# Interface mutations in a minibinder against the TnsA N-terminal domain

The target was the N-terminal domain of a TnsA endonuclease from Bacillota. Its site comprised a helix with hydrophobic and charged side chains, a neighboring strand and an acidic loop. All structures and binding effects described here were computed, and none was measured.

Target sequence: MAKHNLQWDENKLKRFLREGRGQGEGQDYKPWVTVQDFPSKGRCSRVLGWKTNRIHHLFTDSETRYFYLLEWEDAVVDIREHFPLLDLEEVVKEKDDLNFNLFQDKNSGLPYIIYTSFLITIKDTDGQKRYIARSLKADYELQRKRSIERLEIERRYWLNKHIDWGIVTQKDIPTVKAKNIEWVHSSL

Starting binder, 66 residues: EIFTKEELELAEKVIEELRKKYAKTVKKYNGSSGVLIYKNKNGNLVVAFWYTTKGTPYLEYEVIKL

In silico complex, binder last:
Amino acid sequence: MAKHNLQWDENKLKRFLREGRGQGEGQDYKPWVTVQDFPSKGRCSRVLGWKTNRIHHLFTDSETRYFYLLEWEDAVVDIREHFPLLDLEEVVKEKDDLNFNLFQDKNSGLPYIIYTSFLITIKDTDGQKRYIARSLKADYELQRKRSIERLEIERRYWLNKHIDWGIVTQKDIPTVKAKNIEWVHSSL
Amino acid sequence: EIFTKEELELAEKVIEELRKKYAKTVKKYNGSSGVLIYKNKNGNLVVAFWYTTKGTPYLEYEVIKL
């Protein structure tokens, strides 16, 4: 059995793109990264989504809890986890102050594809769709320069896309409500 | 990160203005706020300020180039 190659390189990027990661909506959406990409990560969850009828890949307790909150909202009609910013260079052209060197593989030099935790589709009462982007970070990560610099890249991307973007920490997630929803979700 | 005295004084002034600007909102929702000072790639001083509200699932986030 061959060892997993955990390095990020051009062959892996080409494979991810060929697999259609980041493409599609609803049932057909494929997240940029999946639980299988990180086999020793622990505390990952795969959850069948009610709204999408597909398995969602959730890496942290916060992602899982936030996902259940989204599943409970009638206005939410699609949930795309780990959404890759594949057109980042086209969207964010004024980038001289952004430290992209922090977000590349040390060995290959290839930039990582930055992804946003959730791209959420909301349907208004008039039937019009709009989008919300949310980046999940633990509150202690906000004291780290690297985390803030990644978040600034995401902020500019979504701002230029005219999409409401925000940061969600574990403190912003009602844990009891999310656990109650999880219990009901697994029973239906 | 190394900051001059002048940079720290300017950053503190901006931080205090941001705390005042969002104080009512943070209190209304029993939230919190935080700040990080850093230099970006160009060497410019940045104040990243955030606050949370109990009624929202995200932080507001401001970057100020000084």
């Amino acid at each position: 059995m061959a060892k997993h190659n955990l390095q990020w390189d051009e062959n892996k990027l080409k494979r991810f793109l060929r697999e259609g990661r980041g493409q599609g909506e609803g049932q057909d959406y494929k997240p940029w990264v999946t639980v299988q990409d990180f086999p020793s990560k622990g505390r990952c969850s795969r959850v069948l989504g009610w709204k999408t009828n597909r398995i969602h890949h959730l890496f942290t307790d916060s992602e899982t809890r936030y996902f259940y909150l989204l599943e409970w909202e009638d206005a939410v009609v699609d949930i795309r986890e780990h959404f890759p910013l594949l057109d980042l260079e086209e969207v964010v052209k004024e980038k001289d102050d952004l430290n992209f060197n922090l977000f590349q593989d040390k060995n290959s030099g290839l930039p990582y594809i930055i992804y946003t935790s959730f791209l959420i589709t909301i349907k208004d009462t008039d039937g019009q769709k709009r989008y919300i982007a949310r980046s999940l970070k633990a509150d202690y990560e906000l004291q780290r320069k690297r985390s803030i610099e990644r978040l600034e890249i995401e902020r500019r991307y979504w701002l230029n896309k005219h999409i409401d973007w925000g940061i969600v920490t574990q403190k912003d997630i009602p844990t009891v409500k999310a656990k109650n929803i999880e219990w009901v979700h697994s029973s239906l | 990160e190394i900051f001059t005295k002048e940079e720290l004084e300017l950053a503190e002034k901006v931080i205090e203005e941001l705390r005042k600007k969002y104080a009512k909102t943070v209190k209304k929702y029993n939230g919190s706020s935080g700040v990080l000072i850093y230099k970006n790639k160009n060497g410019n001083l940045v104040v990243a300020f955030w606050y949370t509200t109990k009624g929202t699932p995200y932080l507001e986030y401001e970057v100020i180039k000084l």

In the starting model, binder L36, Y38, W50 and Y61 gathered around I148 on the target helix, while binder L59 paired backbones with target I167. Each candidate was built on the current lead, initially this design, and compared with it.

## L to W at position 59

Tryptophan in the binder's third strand made binding far less likely, by the model. Leucine had rested against target I167 and T169, and the candidate could not be placed reliably. The indole ring may have been too bulky.

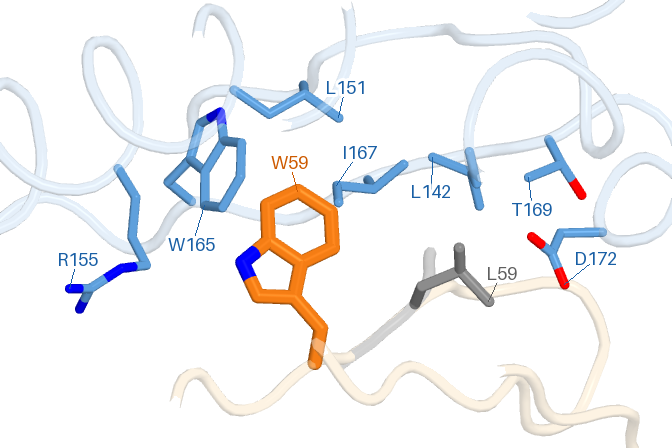
L to W at position 59, overlaid on the earlier pose, with the old side chain gray, the new one orange and target residues, including I167 and T169, blue. These views use one predicted model apiece and draw its polar contacts as dashes; the description keeps to bonds found in a majority of the models.

## Y to R at position 58

With arginine in the third strand, the candidate was expected to be a much stronger binder and became the current lead. Tyrosine had lain across target R134 and G166 through V168. Arginine formed a salt bridge with target D164 and a hydrogen bond to the W165 backbone, apparently outweighing repulsion from R134.

The strand also sat differently in this lead. Binder P57 now paired with target I167, and binder L59 faced target L151, E152 and W165.

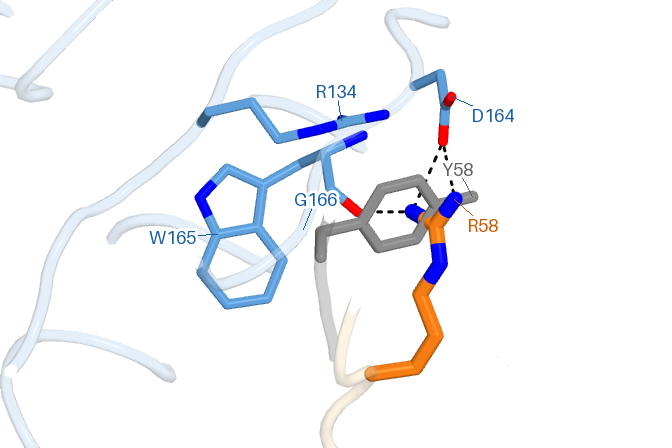
Y to R at position 58, in the new pose, with target R134, D164 and W165.

## N to Y at position 40 and K to I at position 41

This pair was computed to be highly unfavorable. Binder N40, ending the first strand, had only grazed target D97, but K41 in the following loop had hydrogen-bonded to the backbone of target D96 and L98. No dependable pose emerged. Isoleucine's side chain cannot make such bonds, although the tyrosine may also have contributed.

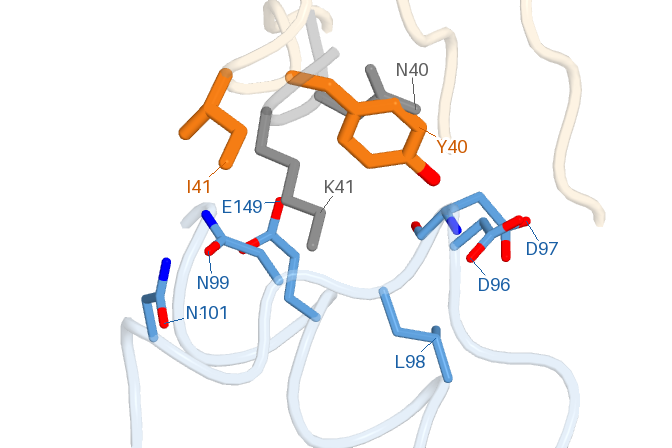
N to Y at position 40 and K to I at position 41, near target D96 through N99.

## Y to D at position 38 and L to F at position 59

Together these strand mutations were predicted to weaken binding greatly, and the pose became uncertain. Binder Y38 had covered target K145, I148 and E149, hydrogen-bonding to the last. Aspartate would remove that ring and bring like charges together, while phenylalanine might crowd target L151 and W165. The two effects were not separated.

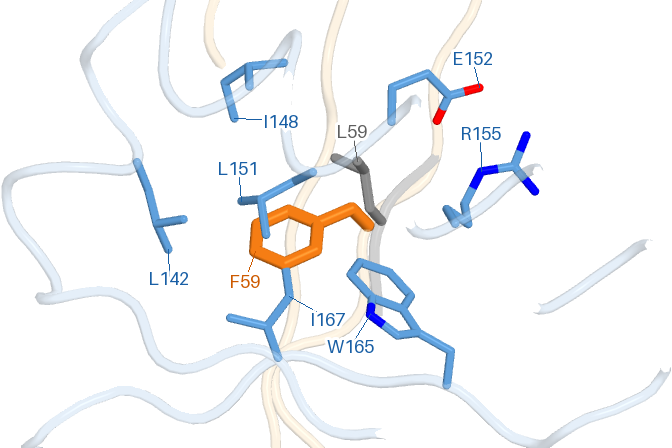
L to F at position 59, overlaid on the earlier pose, with target L151, E152 and W165.

## N to R at position 40 and Y to L at position 61

A much weaker binder was expected from this combination. Binder R40 gained a salt bridge to target E149 and a hydrogen bond to the D97 backbone, but its neighbor K41 lost its bonds to the target loop. In the third strand, leucine kept only target E152, giving up tyrosine's contacts with L98, I148 and E149. Either loss could have outweighed the gains.

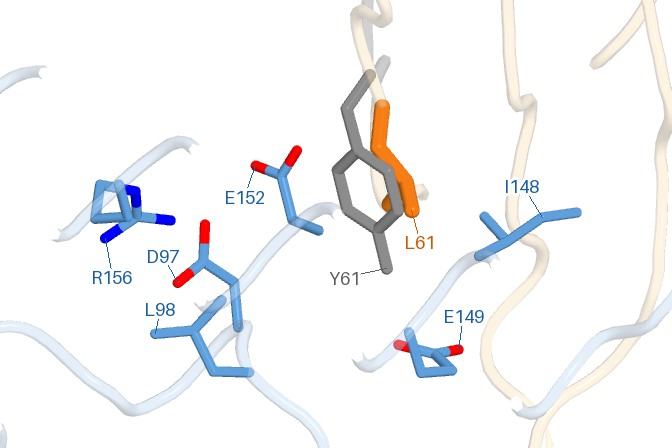
Y to L at position 61, with target L98, I148, E149 and E152.

## Y to H at position 61

Histidine was expected to hurt binding. The pose shifted, leaving it in faint contact with target R134 and G166, and binder Y38 lost its hydrogen bond to target E149. The smaller ring probably could not reproduce tyrosine's hold on the helix.

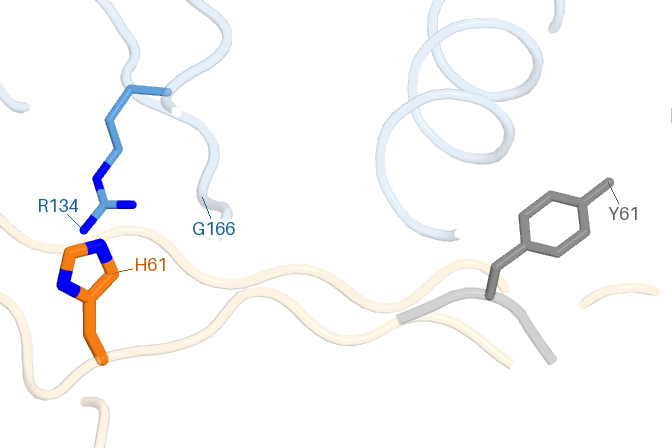
Y to H at position 61, in the new pose, with target R134 and G166.

## W to M at position 50

By the model, methionine in the second strand left the candidate far less likely to bind. Tryptophan had spanned target L142, Q143 and I148, and without it no reliable placement was found. A narrow, flexible chain seemed a poor substitute for the broad ring.

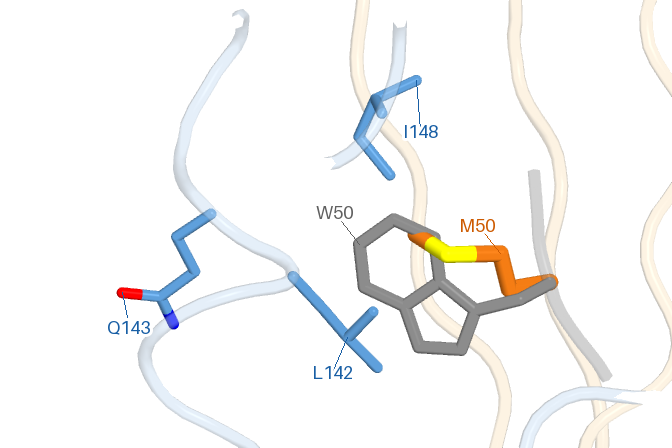
W to M at position 50, with target L142, Q143 and I148.

## V to Y at position 35 and T to A at position 56

These strand mutations were computed to be favorable, and both were carried forward. Binder position 35 kept its backbone hydrogen bond to target Q143, and position 56 remained against target R134 and G166. The unchanged contacts did not explain the gain or reveal which mutation supplied it.

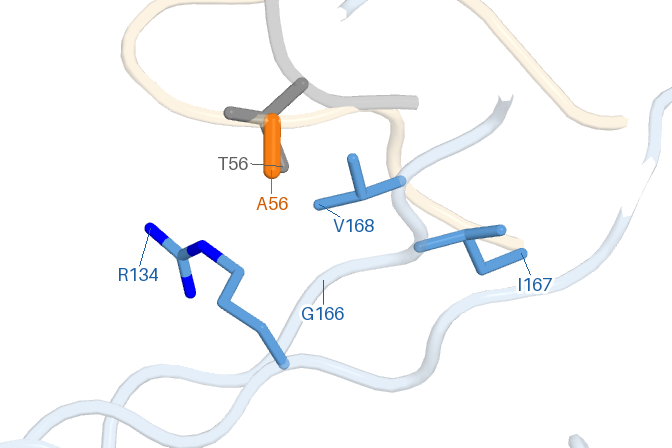
T to A at position 56, with target R134 and G166.

## N to L at position 42 and G to N at position 55

The two loop mutations were predicted to weaken binding. Leucine touched target D96 and D97 but lost asparagine's hydrogen bond to the D96 backbone, plausibly a poor trade beside acidic residues. Binder position 55 still only brushed target R134. Elsewhere, binder Y61 lost its hydrogen bond to target E149.

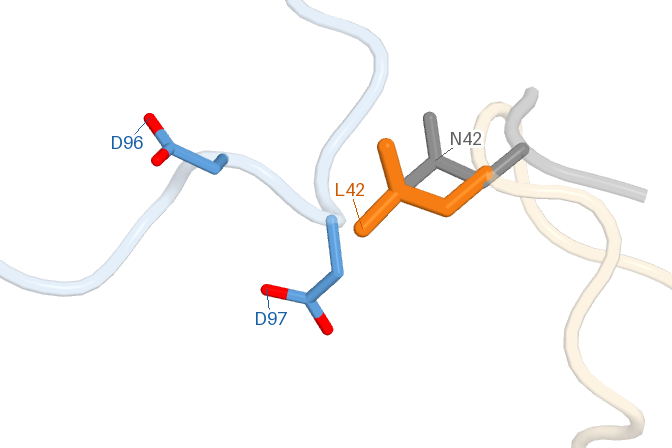
N to L at position 42, with target D96 and D97.

## A to G at position 56 and P to Q at position 57

This third-strand pair was expected to help, and the candidate became the current lead. Glutamine retained proline's backbone pairing with target I167 and added a hydrogen bond to D172. Glycine gave up alanine's packing against target R134 and G166. The new bond was a plausible source of the gain, but neither mutation was tested alone.

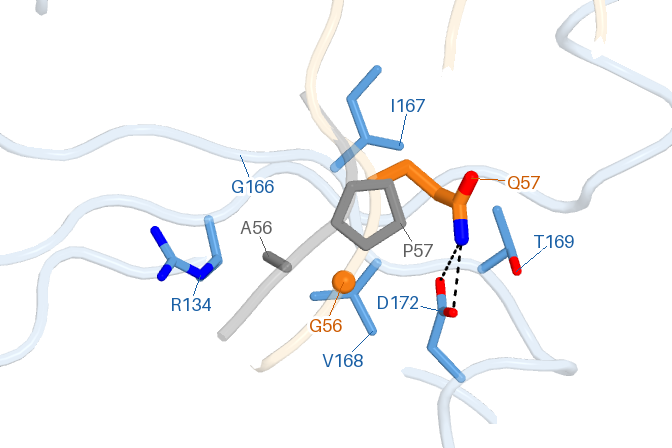
A to G at position 56 and P to Q at position 57, with target R134, I167 and D172.

## Q to Y at position 57 and Y to N at position 61

The resulting candidate was expected to be a weaker binder. Binder Y57 reached target L142 and T169 but lost the bond to D172. Binder N61 hydrogen-bonded to target E152 while giving up I148 and E149. Losing the ring at position 61 may again have mattered.

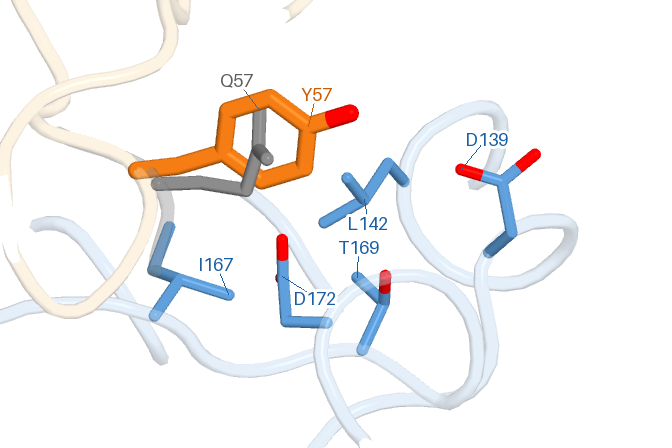
Q to Y at position 57, with target L142, I167, T169 and D172.

## N to K at position 42 and G to N at position 55

These loop mutations were computed to be about neutral and were not kept. Lysine exchanged a hydrogen bond to the target D96 backbone for a salt bridge with the same residue, perhaps an even trade. Binder position 55 remained peripheral.

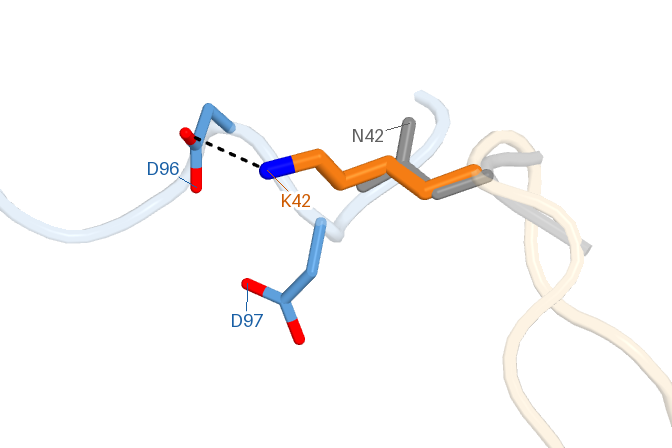
N to K at position 42, with target D96 and D97.

## N to K at position 42 and G to S at position 56

Predicted binding was essentially unchanged by this pair, so the current lead stood. Lysine again formed a salt bridge with target D96, and serine settled against target R134 and G166, while binder W50 lost contact with target Q143.

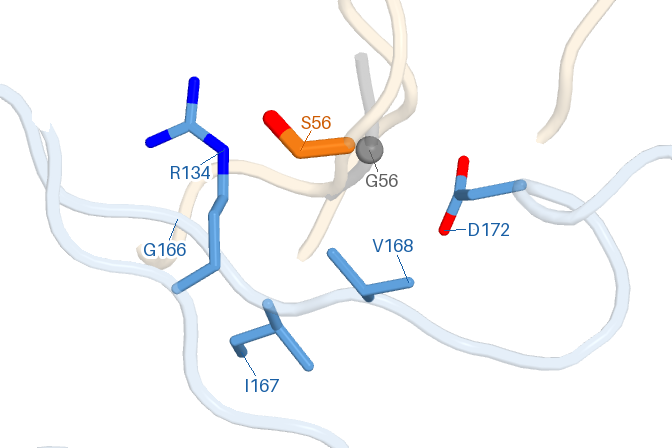
G to S at position 56, with target R134 and G166.

## L to T at position 36 and Y to R at position 61

The combination was expected to hurt binding. In a shifted pose, binder position 36, in the first strand, moved from target Q143 and R144 to R155 and W165. Arginine found no stable partner, suggesting that the acidic residues on the target helix could not compensate for the lost ring.

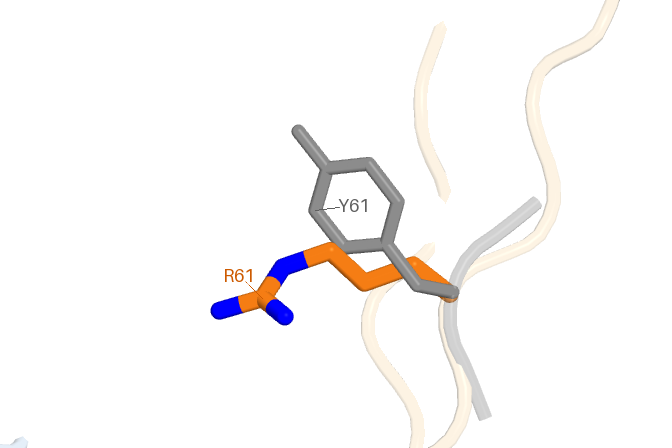
Y to R at position 61, in the new pose, with no target residue near enough to draw.

## R to K at position 58

The lysine candidate was about as likely to bind, by the model, and arginine was retained. Lysine preserved the salt bridge to target D164 and the hydrogen bond to the W165 backbone, despite lying near R134. A long, positively charged side chain appeared sufficient.

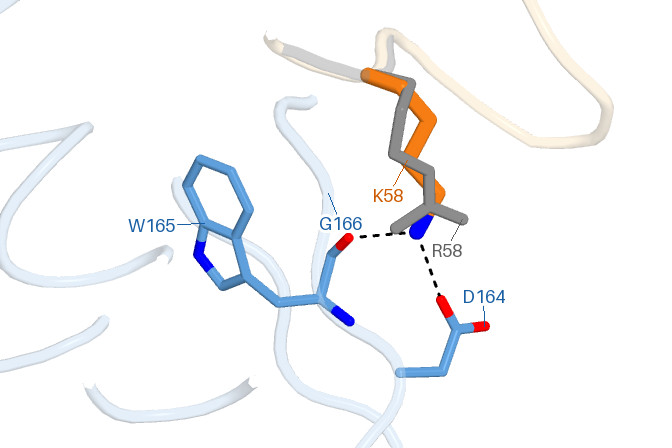
R to K at position 58, with target D164, W165 and G166.

## L to K at position 59

Lysine here was predicted to weaken binding sharply. Leucine had nestled among target L151, R155 and W165, whereas lysine made no lasting contact and the binder adopted a different pose. A positive charge probably suited neither the hydrophobic patch nor the adjacent arginine.

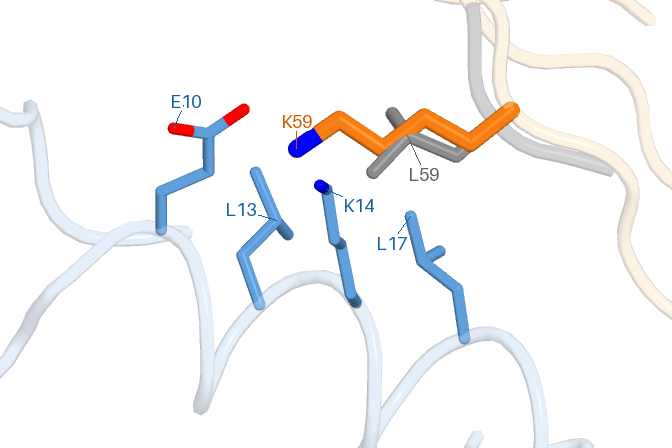
L to K at position 59, in the new pose, with target E10, L13, K14 and L17.

## Q to M at position 57

Methionine was computed to be roughly neutral and was not adopted. It kept the backbone pairing with target I167 but lost D172, while binder G55 gained a backbone hydrogen bond to target R134. The D172 bond therefore seemed dispensable, or at least replaceable.

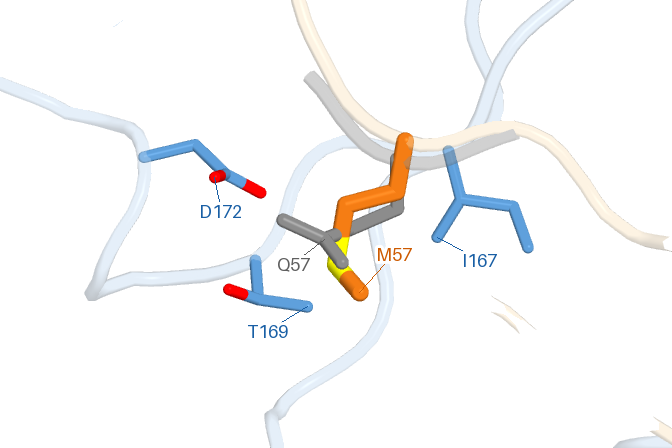
Q to M at position 57, with target I167, T169 and D172.

## Final design and target preferences

The best design carried V to Y at position 35, T to G at position 56, P to Q at position 57 and Y to R at position 58. It was expected to be a much stronger binder than the starting design.

Final sequence: EIFTKEELELAEKVIEELRKKYAKTVKKYNGSSGYLIYKNKNGNLVVAFWYTTKGGQRLEYEVIKL

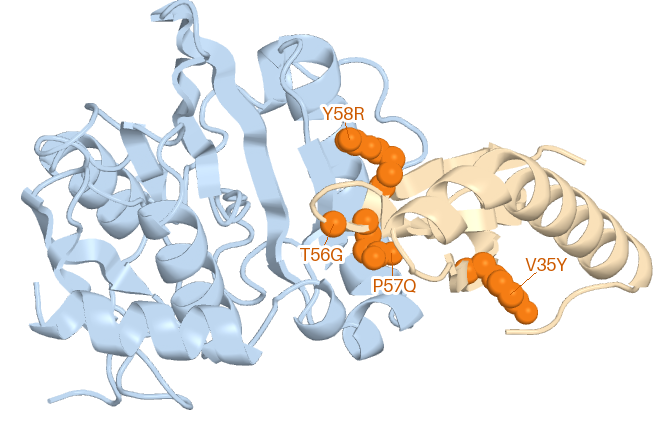
The final complex, with the target pale blue, the binder pale orange and side chains that differ from the start as orange spheres.

The predictions favored aromatic coverage of the target helix around I148, supplied by binder W50, Y61 and probably Y38. Along the binder's third strand, they favored backbone pairing from position 57 to target I167, arginine or lysine at position 58 facing target D164, and leucine at position 59 against target L151 and W165. Polar side chains at binder positions 41 and 42 appeared to suit the acidic loop, although that evidence came only from paired mutations.

The model tolerated small residues at binder position 56 and either glutamine or methionine at position 57. It disfavored methionine in place of W50, every candidate that replaced Y61, and those that put an aromatic ring or a positive charge at position 59.